# Minibinder design review: Glycosyltransferase 2-like domain-containing protein

Target sequence: MIYYITPYLTGNIGKAINKAIAVLPDDSWVCLRDTDTMFLLPDQPSMLEELVMSNPPFDVIGATCNRLGSGYQLFSNQINDDPDILNHIEYAKIAREYHKVSVEEVPFGTPLAGFFLLFRKSLWNEIPFEEKSIQFDLIFSRTLHEKGKRLGLMRGMYLFHIYRLGQINPQRSIHHLLHCHDHSKTI

Starting binder sequence: MLVVVSIYKKGGKVKIETKEVPVEEAAAEMARNFLRYQLKNDEEAKRLEEFLKKLFEKYMKEYKKMQ

A model of the two together, with the target as the first chain:
Amino acid sequence: MIYYITPYLTGNIGKAINKAIAVLPDDSWVCLRDTDTMFLLPDQPSMLEELVMSNPPFDVIGATCNRLGSGYQLFSNQINDDPDILNHIEYAKIAREYHKVSVEEVPFGTPLAGFFLLFRKSLWNEIPFEEKSIQFDLIFSRTLHEKGKRLGLMRGMYLFHIYRLGQINPQRSIHHLLHCHDHSKTI
Amino acid sequence: MLVVVSIYKKGGKVKIETKEVPVEEAAAEMARNFLRYQLKNDEEAKRLEEFLKKLFEKYMKEYKKMQ
């Protein structure tokens, strides 16, 4: 069974994650998901169930999205700020059709961003999240690679991510989300 | 059906709750929680909430067509 968690604790997200995972059954899969991330298709949870039933040879699996601080997990290697959710639904359909439930290996030294992480609770029992650091996802990916674990990317899992509210990024704004109808008139 | 684990602060204490919810309800709840944690200006929070309500209404309408 997959348990979906969205942790919150001011100044210690790693501790919040660890507390939530600790109460789950030992044979669980954990889907860690950020508060600003959403599924775009009704069958995306079923795609994850299909994946976990295949017993994939990866220790942690990430997803793709529209907005992130690096290009590796972006659908088209570029940030997509389109305010119309129907366009993102179409991108999710394209990603699902082309990639299905396939998982590609994440190269050593490349982290998975913490907006979406899928893993077995047994991995977490061995390697819990670092506490008291806002860089919990970077530290987690680094620790996993250093311990010889395999990170995977499910490119067929395209998610909507609001991104950059309260995150470290070079240029941060939610302004386009507050004026999405004005942006459509400008374009 | 999703099983959601919610972690939040109430009265200075961390609370942990679990429930099963439809996907569309989970998406709306997560967006509202995002607003509470990251927006500090009441007017900006109201405008973003209205944008997200419209976005979720459009999403839910399309979701029903996909079922």
């Amino acid at each position: 069974m997959i348990y979906y968690i969205t942790p919150y604790l001011t100044g210690n997200i790693g501790k919040a994650i660890n507390k939530a995972i600790a109460v789950l059954p030992d044979d669980s899969w954990v889907c860690l998901r950020d508060t600003d991330t959403m599924f775009l298709l009704p069958d995306q949870p079923s795609m994850l169930e299909e994946l976990v039933m295949s017993n994939p040879p990866f220790d942690v699996i990430g997803a793709t999205c529209n907005r992130l601080g690096s290009g590796y997990q972006l659908f088209s290697n570029q940030i997509n700020d389109d305010p119309d959710i129907l366009n993102h639904i179409e991108y999710a359909k394209i990603a699902r059709e082309y990639h299905k439930v396939s998982v590609e290996e994440v190269p050593f030294g490349t982290p998975l961003a913490g907006f979406f992480l899928l893993f077995r609770k047994s991995l977490w029992n061995e390697i819990p999240f670092e506490e008291k650091s806002i860089q919990f996802d970077l530290i987690f990916s680094r620790t996993l690679h250093e311990k010889g674990k395999r990170l995977g990317l499910m490119r067929g899992m395209y998610l909507f991510h609001i991104y950059r509210l309260g995150q470290i990024n070079p240029q941060r704004s939610i302004h386009h989300l507050l004026h999405c109808h004005d942006h459509s008139k400008t374009i | 059906m999703l099983v959601v684990v919610s972690i939040y602060k109430k009265g200075g204490k961390v609370k942990i709750e679990t429930k099963e919810v439809p996907v569309e309800e989970a998406a709306a709840e997560m967006a509202r929680n995002f607003l509470r944690y990251q927006l500090k200006n009441d007017e900006e929070a109201k405008r973003l909430e209205e944008f997200l309500k419209k976005l979720f209404e459009k999403y839910m309408k399309e979701y029903k067509k996909m079922q």

Structures and binding outcomes alike are computed rather than measured, reflecting how a prediction rates each variant's interface.

## Along the second helix

F51→M, in the binder's second helix, is predicted to bind about as well as the starting design, which remains the reference, the best design so far. The phenylalanine rests against target P83, L177 and C180, whereas methionine meets target L165 in a shifted pose. Binder L2 and N33 pick up target F39 and Y8, respectively, while binder L48 leaves target L178. These gains and losses may cancel.

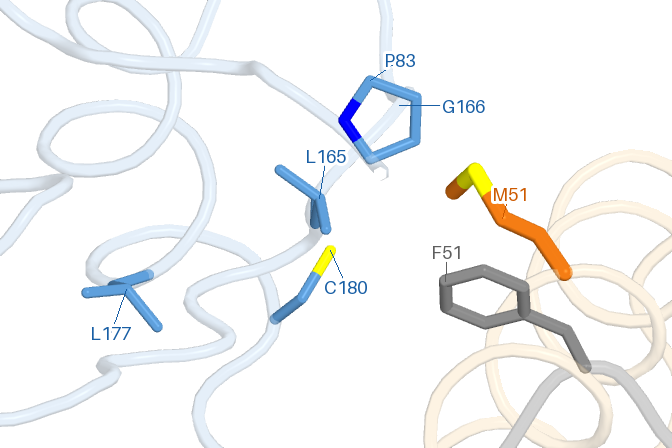
F51→M, with the old side chain in gray, the new one in orange, and target P83, L165, L177 and C180 in blue. Each close-up shows one of several predicted models, with close polar atoms joined by dashes; the text follows the consensus of the predictions, so the two can differ.

With K58→H, farther along that helix, the target is expected to be held far more tightly, and this variant becomes the reference. Lysine forms a salt bridge with target D84 and lies against I85 and L86; histidine instead hydrogen-bonds to the backbone of target L40 and touches I89. The binder also shifts, losing some helix contacts with target D36, F160 and L178, while its V3 and I7 gain backbone hydrogen bonds to target I2 and T6. This strand pairing may matter more than the histidine itself.

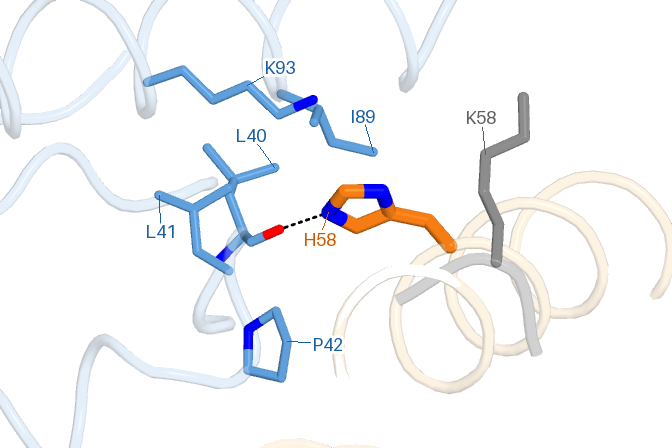
K58→H near target L40, L41, P42 and I89, with the old binder overlaid on the new pose.

## The first strand and helix positions 48 and 51

Against the reference, L2→R in the binder's first strand loses heavily on predicted binding and is dropped. Leucine lies against target Y4, but with arginine the binder cannot be placed reliably. A long, charged side chain may suit this spot poorly, though there are no new contacts to examine.

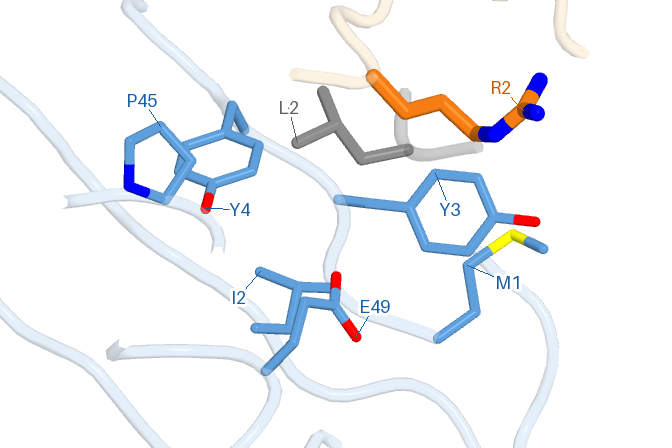
L2→R beside target I2, Y4, P45 and E49.

F51→R, in the second helix, gives a binder predicted to be far looser, so the reference stands. In the reference pose, the phenylalanine sits among target I85, F160 and L177; the variant has no dependable binding geometry. Since methionine is tolerated in the starting design, the likely problem is putting charge into a hydrophobic patch.

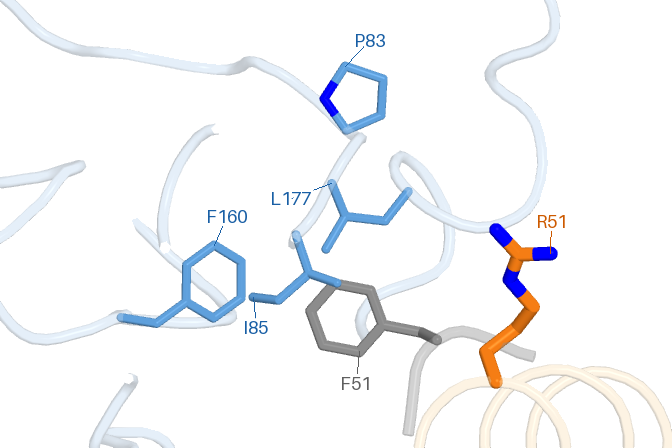
F51→R overlaid on the reference pose, with target P83, I85, F160 and L177.

Should L48→K be adopted, a helical turn earlier, the modelled hold on the target becomes far weaker, so leucine stays. It touches target I174, whereas the lysine variant yields no trustworthy complex. The cost of partly burying a charge is again a plausible explanation.

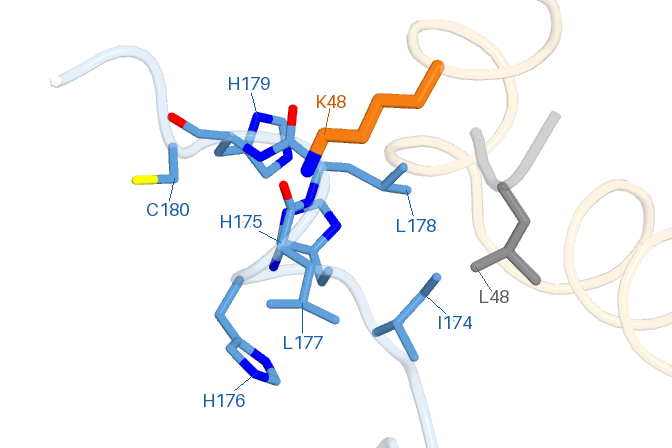
L48→K overlaid on the reference pose, beside the target segment from I174 to C180.

Together, L2→V and L48→N win on predicted binding and form the new reference. Valine keeps the contact with target Y4, and its branched side chain generally suits a strand. Binder position 48 trades target I174 for I162. Elsewhere, binder Y59 gains target L40, while binder V23 and R47 lose target S46 and L178. Neither change is tested alone, so the credit belongs to the pair.

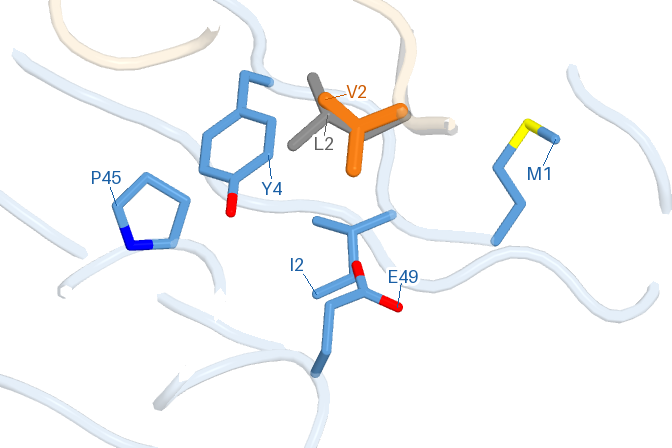
L2→V with target M1, I2, Y4, P45 and E49.

V2→M leaves the binder looser than the reference in the prediction, and valine is retained. Both side chains touch target Y4, but with methionine, binder A27 loses target P45 and binder Y59 loses target L40. A longer, more flexible residue on the strand may disturb how the helices sit.

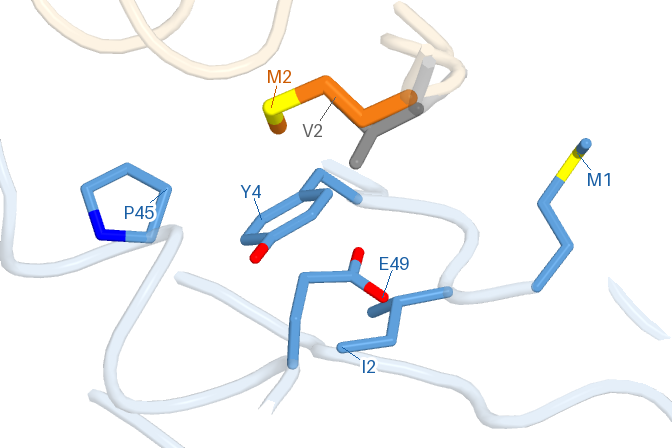
V2→M with target M1, I2, Y4, P45 and E49.

## Both helices against the target's loops and I85–I89 segment

If A27→F and Y37→W are both made in the first helix, the target is expected to be held more weakly, so neither is kept. Alanine touches target F39 and P45; phenylalanine keeps F39 but exchanges P45 for L40, L41 and P42. Tryptophan meets target Y8, as tyrosine does. Binder L55 and H58 also gain target F160 and L86, so a longer contact list is no guarantee of improvement. The extra bulk may fit awkwardly, but either change could be responsible.

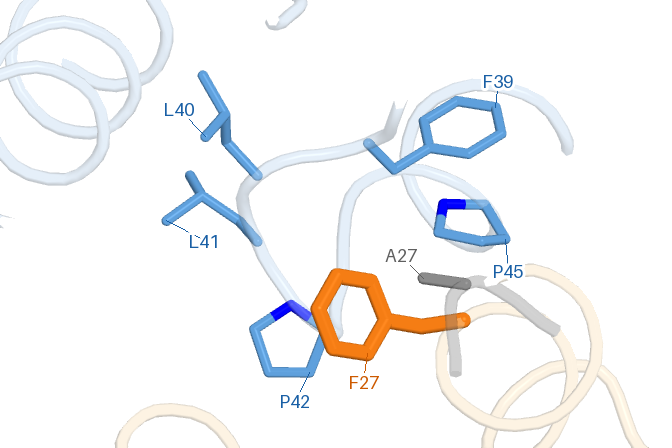
A27→F beside target F39, L40, L41, P42 and P45.

Against the reference, Y59→T in the second helix is a predicted tie and is not carried forward. Tyrosine hydrogen-bonds to the backbone of target F39 and lies along F39, L40 and L41; the smaller threonine touches M38 instead. Binder H58 and M66 gain target L86 and K93, perhaps compensating, although binder N33 loses target Y8.

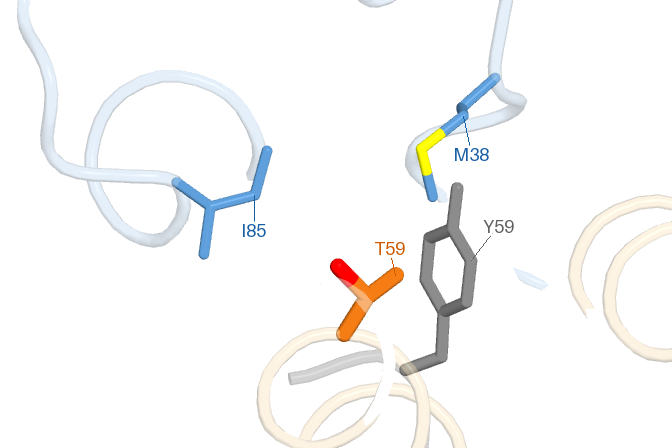
Y59→T near target M38 and I85, with the old binder overlaid on the new pose.

H58→K gives a binder predicted to be tighter, and it becomes the reference. Histidine's contact with target I89 gives way to the starting lysine's salt bridge with D84 and its packing against I85 and L86. Binder L55 also recovers target F160. The swap is thus favored in each direction in different settings. One reading is that, with binder V2 and N48 present, the strand pairing and the lysine's contacts can coexist.

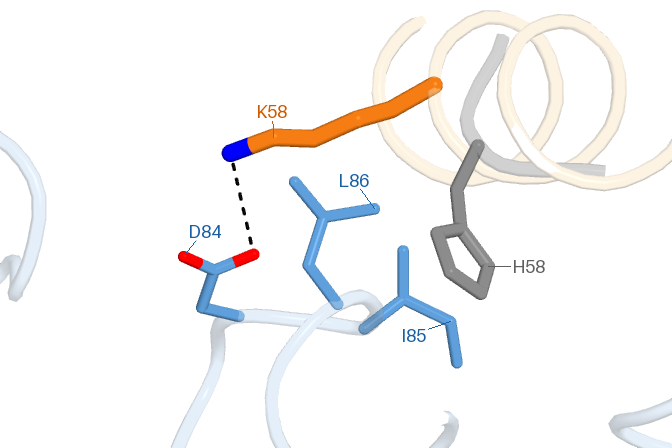
H58→K near target D84, I85 and L86, with the old binder overlaid on the new pose.

## The strands and the edges of the interface

With V3→T in the first strand, the target is expected to be held about equally tightly, and the reference is unchanged. Threonine has a shape like valine's and preserves both the contact with target Y3 and the backbone hydrogen bond to Y4, which may be enough. It loses the contact with target M1 and the backbone bond to I2, and binder A27 leaves target P45.

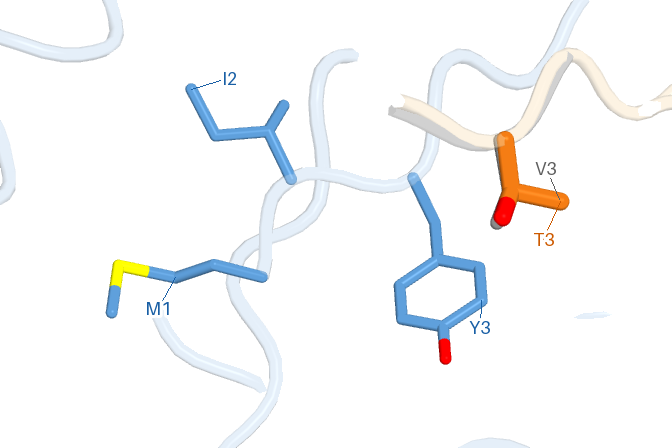
V3→T alongside target M1, I2 and Y3.

A27→L in the first helix, combined with E44→D in the second, loses to the reference on computed binding and is set aside. Leucine keeps target F39 but swaps P45 for L41. The glutamate has no consistent partner, whereas aspartate touches target R172 and S173 and hydrogen-bonds to the S173 backbone. Both variants that enlarge binder A27 lose its P45 contact and fare worse, suggesting a preference for a small residue, though neither isolates that change.

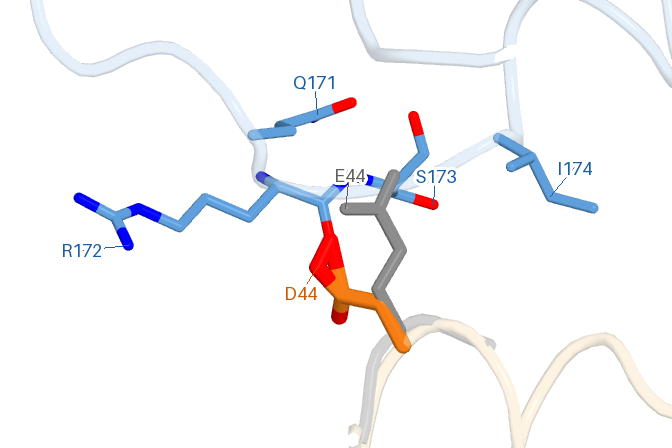
E44→D near target Q171, R172, S173 and I174.

E44→Q alone is modelled as on par with the reference, so glutamate stays. The neutral glutamine reaches target R164, where glutamate makes no lasting contact. This apparently peripheral interaction seems to add little.

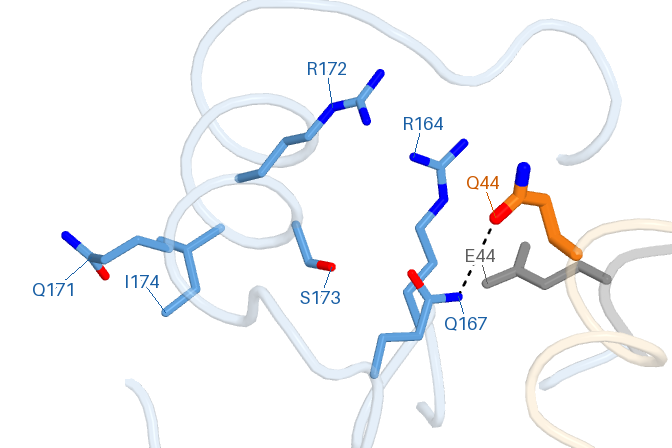
E44→Q near target R164, Q167, R172 and S173.

Should the binder take both Y8→V in its first strand and K58→E in its second helix, its predicted hold stays about the same, and neither is adopted. Binder Y8 only grazes target Y8 and L9, while valine settles against target Y8. Glutamate replaces the salt bridge with a negative charge close to target D84, normally an unfavorable arrangement. The valine contact may offset this, along with new contacts from binder V14 and E44 to target L9 and R164.

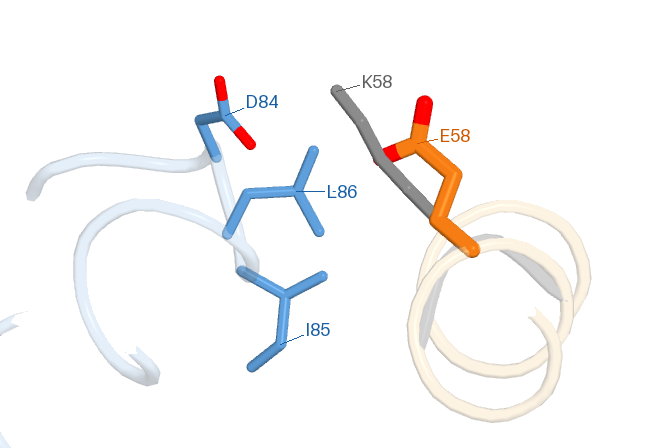
K58→E beside target D84, I85 and L86.

Against the reference, E20→K in the second strand ties on predicted binding and is not kept. Either side chain merely brushes target M1, which probably explains why reversing the charge matters so little.

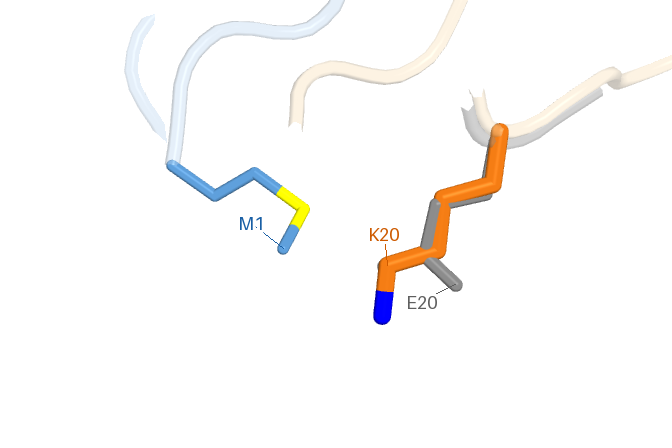
E20→K near target M1.

## The whole interface

The best design overall is the reference established by H58→K. It differs from the start only by L2→V and L48→N, yet is predicted to bind far better, with a confidently modelled interface.

Final binder sequence: MVVVVSIYKKGGKVKIETKEVPVEEAAAEMARNFLRYQLKNDEEAKRNEEFLKKLFEKYMKEYKKMQ

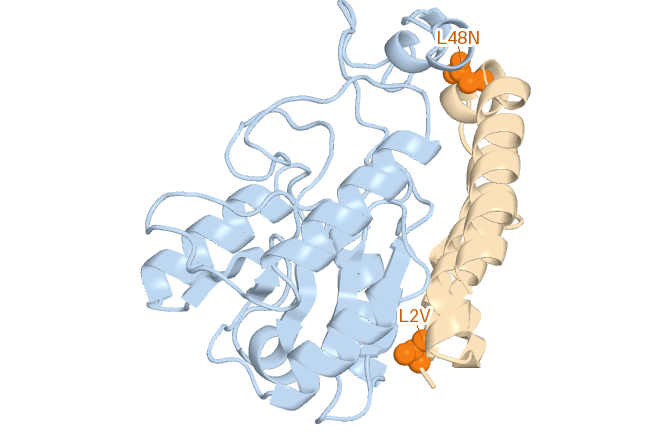
The final complex, with the target in pale blue, the binder in pale orange, and the side chains that differ from the start, V2 and N48, as orange spheres.

The predictions favor a binder whose first strand pairs with the target's: binder V3, V5 and I7 make backbone hydrogen bonds along target I2 to Y8, while their hydrophobic side chains cover nearby residues. In the first helix, binder M30 and F34 provide nonpolar packing around target F39 and I162, and binder Q38 hydrogen-bonds to target T35. In the second, binder L55, F56, Y59 and M66 cover the target's M38–P42 loop and neighboring I85, I89 and F160. Most of these positions are never varied, so their importance is inferred from the structure; threonine is tolerated at 3 and 59.

Among the other binder positions tested, the predictions favor compact valine at 2, a hydrophobic residue at 51, asparagine at 48 when accompanied by V2, and probably a small residue at 27. In that setting, lysine at 58, opposite target D84, is preferred to histidine, while positions 20 and 44 appear more forgiving. The predictions argue most strongly against arginine at 2 or 51 and lysine at 48, and less severely against methionine at 2.